Minibinder design against a bacterial cyclophilin-like domain-containing protein

The starting design is an 83-residue helical minibinder that lays helices 1 and 2 against strands and loops of its target, a bacterial cyclophilin-like domain-containing protein. All structures here are generated by a model, and all effects on binding are predicted from them, not measured.

Target sequence: MNKLIITFMICFFSIVSYAKDNQTMTDVQIKLIMNDKIVTATLVDNETTRDFIKLLPLNLTLEDYANTEKISNLPKKLSTKGVPAGYTPSKGDIAYYAPWGNLAIFHKNFSYSRGLVILAKLDSDIELFEVQGSINVKIELIK

Starting binder sequence: DEDDDVLAVFERTERRARSLAKQIAATKDPKGRLRLMREELKVYNFGVGFLAARADTNELAKKFLKRLEKGRAKLEAEIEASQ

A model of the two together, with the target as the first chain:
Amino acid sequence: MNKLIITFMICFFSIVSYAKDNQTMTDVQIKLIMNDKIVTATLVDNETTRDFIKLLPLNLTLEDYANTEKISNLPKKLSTKGVPAGYTPSKGDIAYYAPWGNLAIFHKNFSYSRGLVILAKLDSDIELFEVQGSINVKIELIK
Amino acid sequence: DEDDDVLAVFERTERRARSLAKQIAATKDPKGRLRLMREELKVYNFGVGFLAARADTNELAKKFLKRLEKGRAKLEAEIEASQ
């Protein structure tokens, strides 16, 4: 009777500790530097994102596409091993489009897109990417 | 797989073009309509460029290219008529 109660208490403490640590696993950030403004985004951990951060820092010219997103080619294709075949992008998402090998920053929601992989979510200032025309951006990992 | 990429680009092009066509139909301002029509043309041009680069060696790309070229030509005529 007493041994079983002690064992249960030890297991419960371990489970609570483990759950608390997991809440902080997804806070790795990047910054996007546009002229005199800095915007941050929080990375989504996957195989493609791990490949993406190896390219940083990057200087990109983002162009308008489809009234939904800003896009720029990346200097090399990224691995999509183990990622879903596609996903449904939301406003503020930073994604990789595998067929073209480009970065996409969504300023509007859109429907399911095969070949699209989530990389990060903008933390704020999504409206800066709604302005028509090219945007020069430097992307850096936040240490 | 090239066929998966060809299918993905075709589907993306048609969905983006269809979404823009709905936005154009809902836009009364002539300047705004023309801007959206030019965005739709860019969507077609990107899709056509990708498929055309593969059409000599990929039958699926060749088939889808013909469909996108037809949609683009219709849009080009609409843009010209609005100017």

On binder helix 1, V9 rests against target Y97, P99 and W100, while R12 and R16 form salt bridges with target E69. Binder R15 and S19 lie against target F110. Helix 2 brings V43, F46 and F50 onto a largely hydrophobic surface that includes target Y65 and W100, and binder E39 and K42 hydrogen bond to the target backbone at A66 and D64, respectively. Each candidate is made by editing the running best, initially this design, and is compared with it.

With V9R + R12L, both on helix 1, predicted affinity falls sharply. Binder R9 still touches target Y97 and W100 and adds a backbone hydrogen bond to Y97, but loses P99. Binder L12 keeps target Y65 and Y97 while giving up W100 and the E69 salt bridge. Putting a charge in a hydrophobic patch and removing a charge pair could both be costly, and their shares cannot be separated.

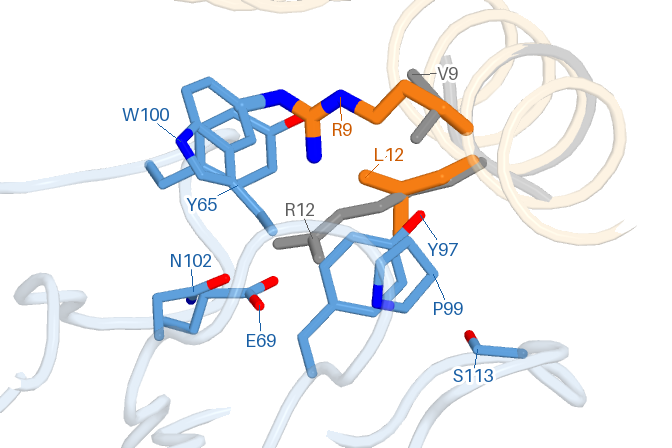
V9R + R12L near target Y65, E69, Y97, P99 and W100, with old side chains in gray, new ones in orange and target residues in blue. Only one of the repeated predictions is pictured each time, with dashes for its possible hydrogen bonds; the text follows the consensus of the predictions, so the two can differ.

L20Y, further along helix 1, gives a much poorer predicted binder. The tyrosine touches target A66 as leucine does, and adds a hydrogen bond to its backbone. Elsewhere, however, binder A8 and Q23 lose their hydrogen bonds to target Y97 and N67, and binder R35 leaves target Q132. Accommodating the larger, polar ring may shift the binder at a cost that the new bond cannot repay.

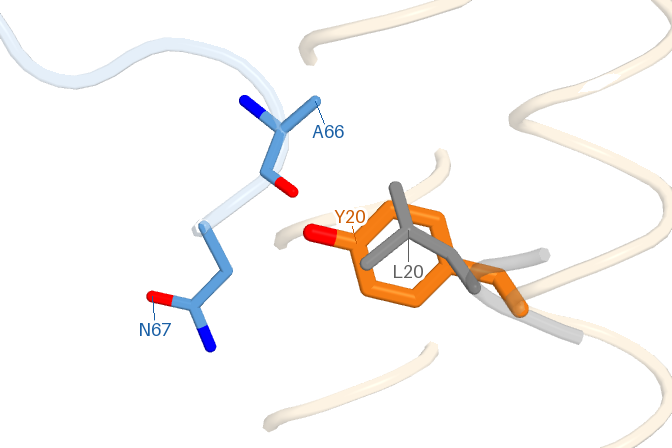
L20Y beside target A66 and N67.

The helix 1 pair R15I + L20I underperforms in silico by a wide margin. Binder I15 stays on target F110 but cannot make arginine's hydrogen bond to the Y112 backbone. Binder I20 stays on target A66, while binder L36 loses target N67. The missing bond may matter, as may placing β-branched side chains in a helix, where they are less favorable than the residues they replace.

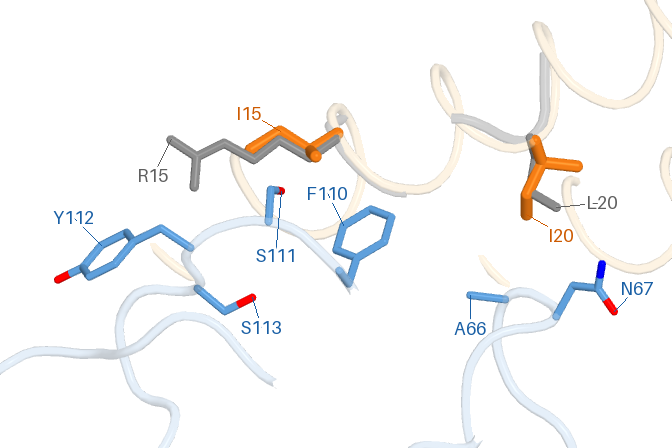
R15I + L20I with target A66, N67, F110 and Y112.

S19I + E39Y, on helices 1 and 2 respectively, is a predicted loss. Binder I19 keeps the contact with target F110. Binder Y39 lies against target D64, A66 and N67 but lacks the hydrogen bond to the A66 backbone. Binder R12 and R16 gain hydrogen bonds to target Y65 and T68, whereas binder A8 loses its bond to target Y97 and binder L36 leaves target N67. A bulky ring may suit this loop poorly, though either edit could be responsible.

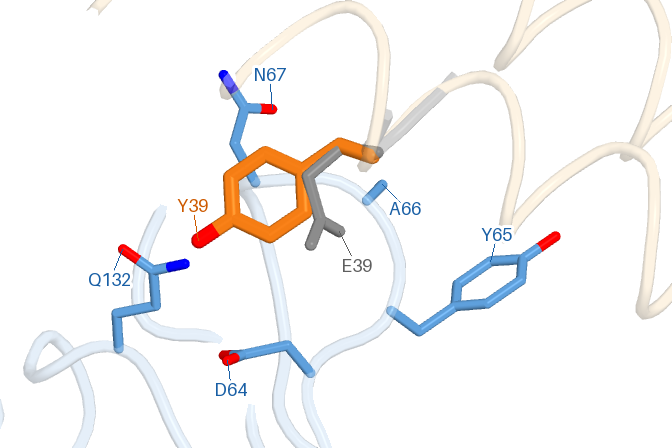
E39Y among target D64, A66, N67 and Q132.

V9A, on helix 1, is expected to hurt. Valine fits against target Y97, P99 and W100, whereas alanine only grazes the aromatic rings and no longer reaches the proline. Because this edit stands alone, it suggests that the patch needs more nonpolar bulk than a methyl group supplies.

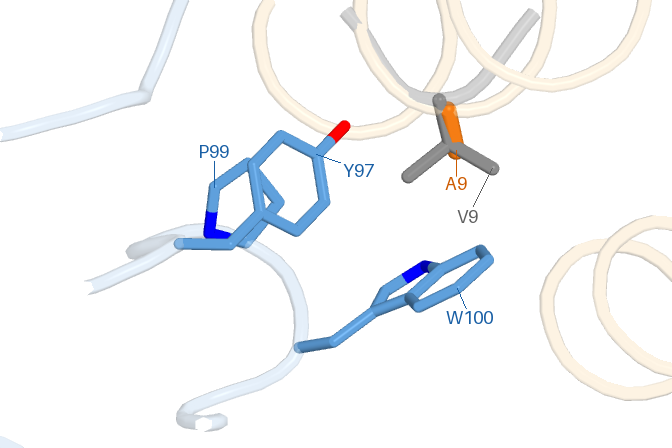
V9A facing target Y97, P99 and W100.

A77K, on helix 3, leaves predicted affinity about where it was. Neither side chain makes a lasting contact with the target, which fits the neutral result. Binder V9 also loses its contact with target Y97 in this model, without an evident penalty.

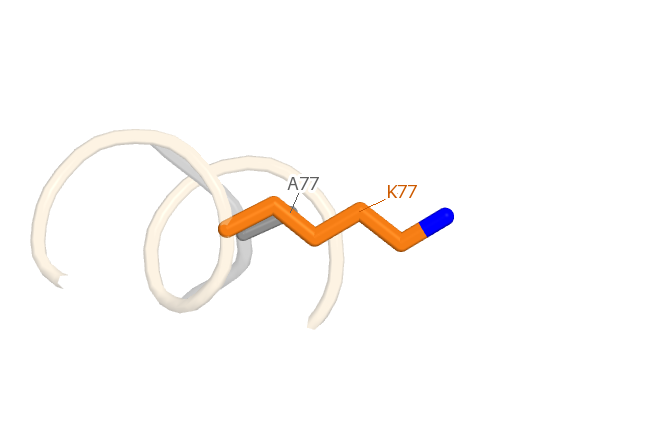
A77K, with no target residue close enough to be drawn.

A large predicted loss follows from V9K + R15F on helix 1. Binder K9 touches target Y97 and gains a backbone hydrogen bond to it, but loses P99 and W100. Binder F15 lies on target F110 without the bond to the Y112 backbone. Neither edit is isolated, but every replacement of V9 so far has given up target P99 and fared worse, consistent with a preference for a compact hydrophobic side chain that fills the patch.

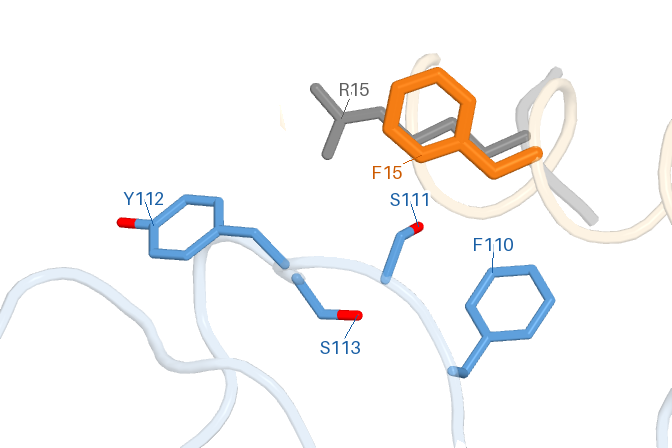
R15F beside target F110, S111, Y112 and S113.

R16D + L36T, on helices 1 and 2, performs about as well in silico as the running best. Binder D16 loses the salt bridge with target E69, but hydrogen bonds to Y65 and stays against A66 and F110. The shorter binder T36 hardly reaches target N67. Binder R15 gains hydrogen bonds to target S111 and S113, while binder A8, R12 and S19 lose interactions with target Y97, Y65 and F110, respectively. These changes may offset one another, and the salt bridge from position 16 appears dispensable.

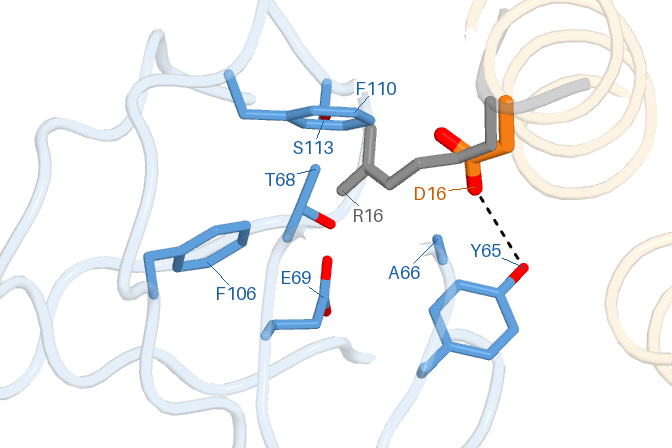
R16D near target Y65, A66, E69 and F110.

E39Q, on helix 2, makes no appreciable difference to predicted binding. Glutamine preserves the hydrogen bond to the target A66 backbone, and binder R12 gains one to target Y65. The negative charge at position 39 therefore seems unnecessary. The starting design is still the running best.

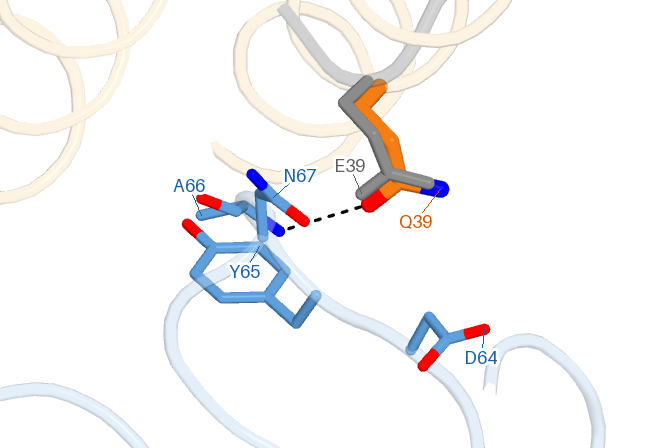
E39Q beside target D64, Y65, A66 and N67.

R15A + F46M, on helices 1 and 2, outperforms the running best in silico. Binder A15 retains target F110 and loses the hydrogen bond to the Y112 backbone. Binder M46 retains target Y65 and W100 and loses I71. These contacts do not explain the gain. Alanine may stabilize the helix, or flexible methionine may settle more comfortably against the aromatic rings. The result also cautions against blaming the earlier losses with I15 and F15 on the missing hydrogen bond alone. Both edits are carried forward.

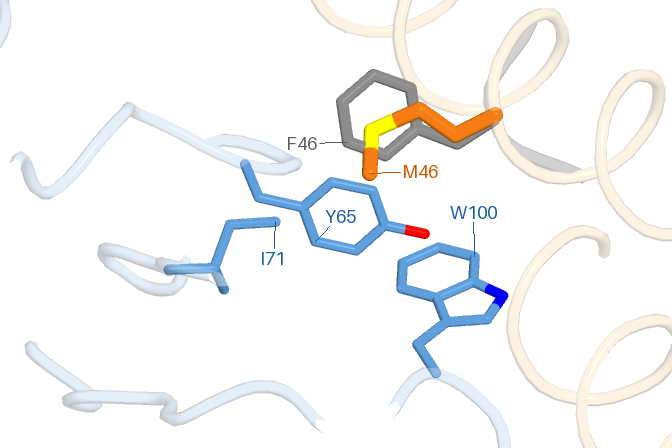
F46M with target Y65, I71 and W100.

Predicted affinity holds roughly steady with L20F on helix 1. Phenylalanine takes over leucine's contact with target A66. Binder R16 trades target Y65 for T68, and binder L7 reaches target R114, while binder Q23 and L36 lose their interactions with target N67. An aromatic ring is thus tolerated here. The contrast with L20Y may point to tyrosine's hydroxyl, although that edit was made on a different background. L20 is retained.

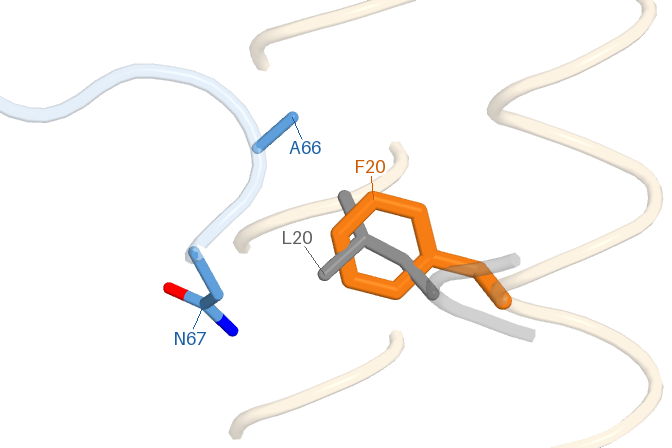
L20F next to target A66 and N67.

F50I, on helix 2, yields a poorer predicted binder. Both side chains touch target W100, so the contacts alone do not account for the difference. A broad, flat phenyl ring plausibly covers the tryptophan better than a smaller, branched side chain can. F50 stays.

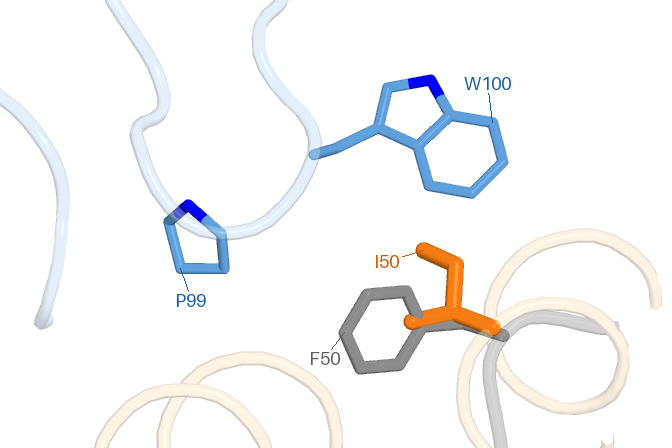
F50I facing target P99 and W100.

With R16H on helix 1, predicted affinity rises. Histidine keeps the contacts with target Y65, A66 and F110, adds T68, and replaces the salt bridge to E69 with a hydrogen bond. Binder V9 picks up target P99, and binder S19 leaves target F110. A compact polar ring seems well suited to a site with both aromatic neighbors and a carboxylate. R16H joins R15A + F46M in the running best.

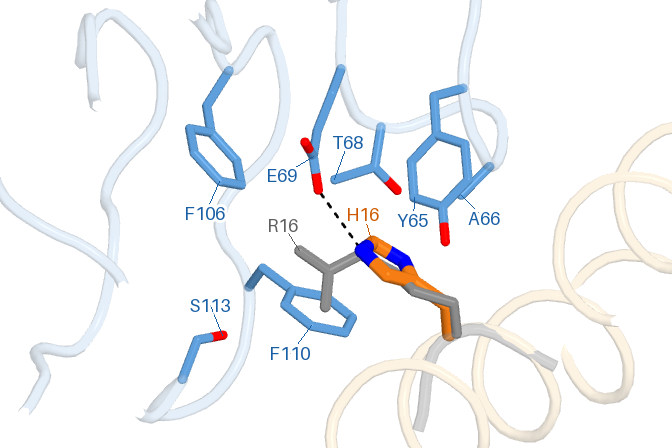
R16H among target Y65, A66, T68, E69 and F110.

Q23E, also on helix 1, is neutral in silico and is not kept. Glutamine hydrogen bonds to target N67 and K108, and glutamate keeps the former bond while forming a salt bridge with the lysine. The new charge pair may bring little because water competes for both partners.

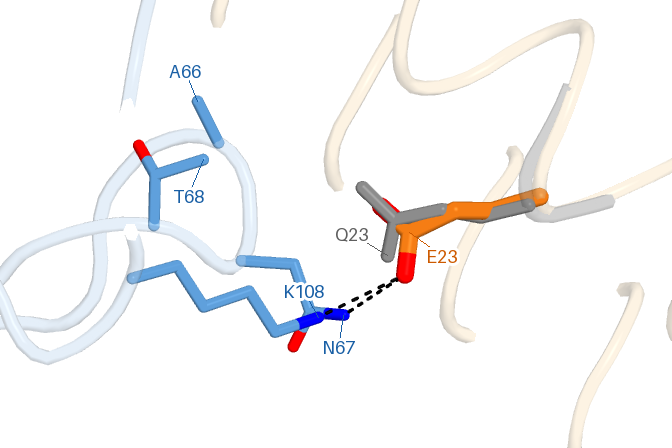
Q23E near target N67 and K108.

K74E, on helix 3, brings neither a predicted gain nor a loss. Neither lysine nor glutamate engages the target consistently, so the charge reversal probably lies too far from the interface to matter. The running best is unchanged.

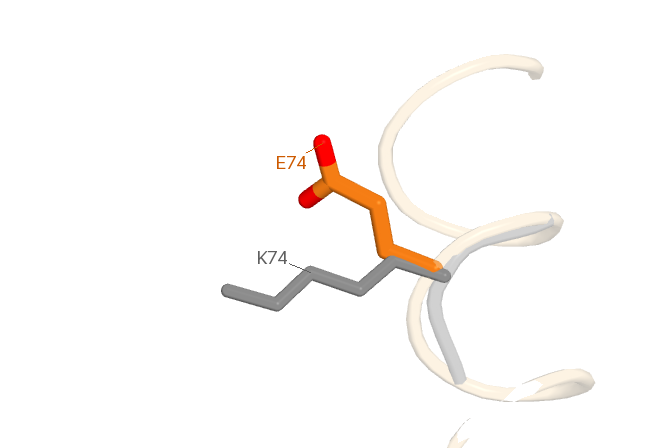
K74E, with no target residue near enough to appear.

L20F + E39R, on helices 1 and 2, comes out level with the running best in silico and is not carried forward. Binder F20 touches target N67 as well as A66. Binder R39 gives up the bond to the target A66 backbone, instead bonding to N67 and touching Q132. Meanwhile binder H16 loses its hydrogen bond to target E69, and binder R35 and L36 lose target Q132 and N67. The new side chains seem mostly to take over their neighbors' partners.

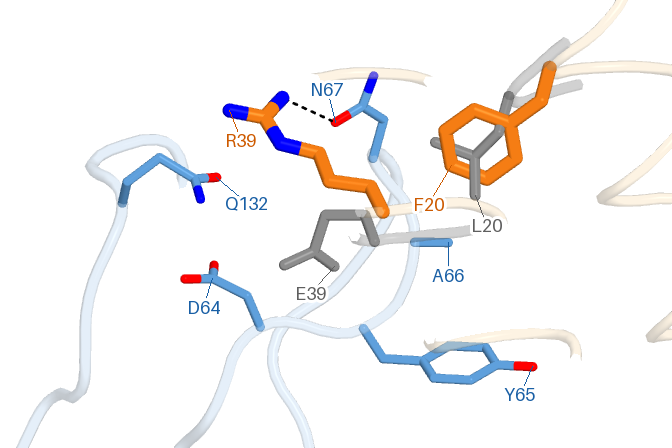
L20F + E39R with target D64, A66, N67 and Q132.

F64Y, on helix 3 of the binder, is expected to have little effect. Neither ring holds a contact with the target, so the added hydroxyl has no apparent partner across the interface. The edit is not kept.

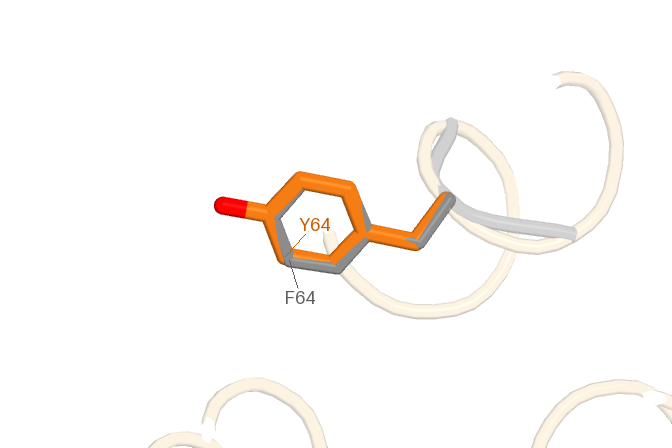
Binder edit F64Y, with no target residue in drawing range.

The best design overall is the starting design with R15A + R16H + F46M. It is a better predicted binder than the start, and its interface is modelled with confidence.

Final binder sequence: DEDDDVLAVFERTEAHARSLAKQIAATKDPKGRLRLMREELKVYNMGVGFLAARADTNELAKKFLKRLEKGRAKLEAEIEASQ

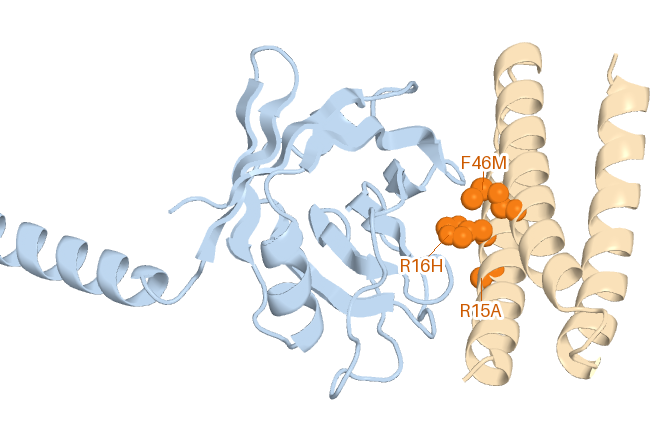
The final complex, with the target in pale blue, the binder in pale orange and the side chains of R15A + R16H + F46M as orange spheres.

The predictions favor a binder that covers target Y65, Y97, P99 and W100 with well-fitted nonpolar side chains. On the binder, that means valine at position 9 over alanine and phenylalanine at 50 over isoleucine. Methionine at 46 is favored together with alanine at 15, which lies on target F110, though their separate contributions are unknown. Facing target E69, histidine at binder position 16 is preferred to arginine. Binder R12 keeps its salt bridge there, but its importance was never tested alone.

Along target D64 to N67, the predictions accept leucine or phenylalanine at binder position 20 and a hydrogen-bonding glutamate or glutamine at 23 and 39. They disfavor tyrosine at 20, as well as the combinations that put a long positive side chain at 9, isoleucine at both 15 and 20, or isoleucine at 19 with tyrosine at 39. The helix 3 edits offer no predicted benefit, and an added hydrogen bond or salt bridge does not by itself raise predicted affinity.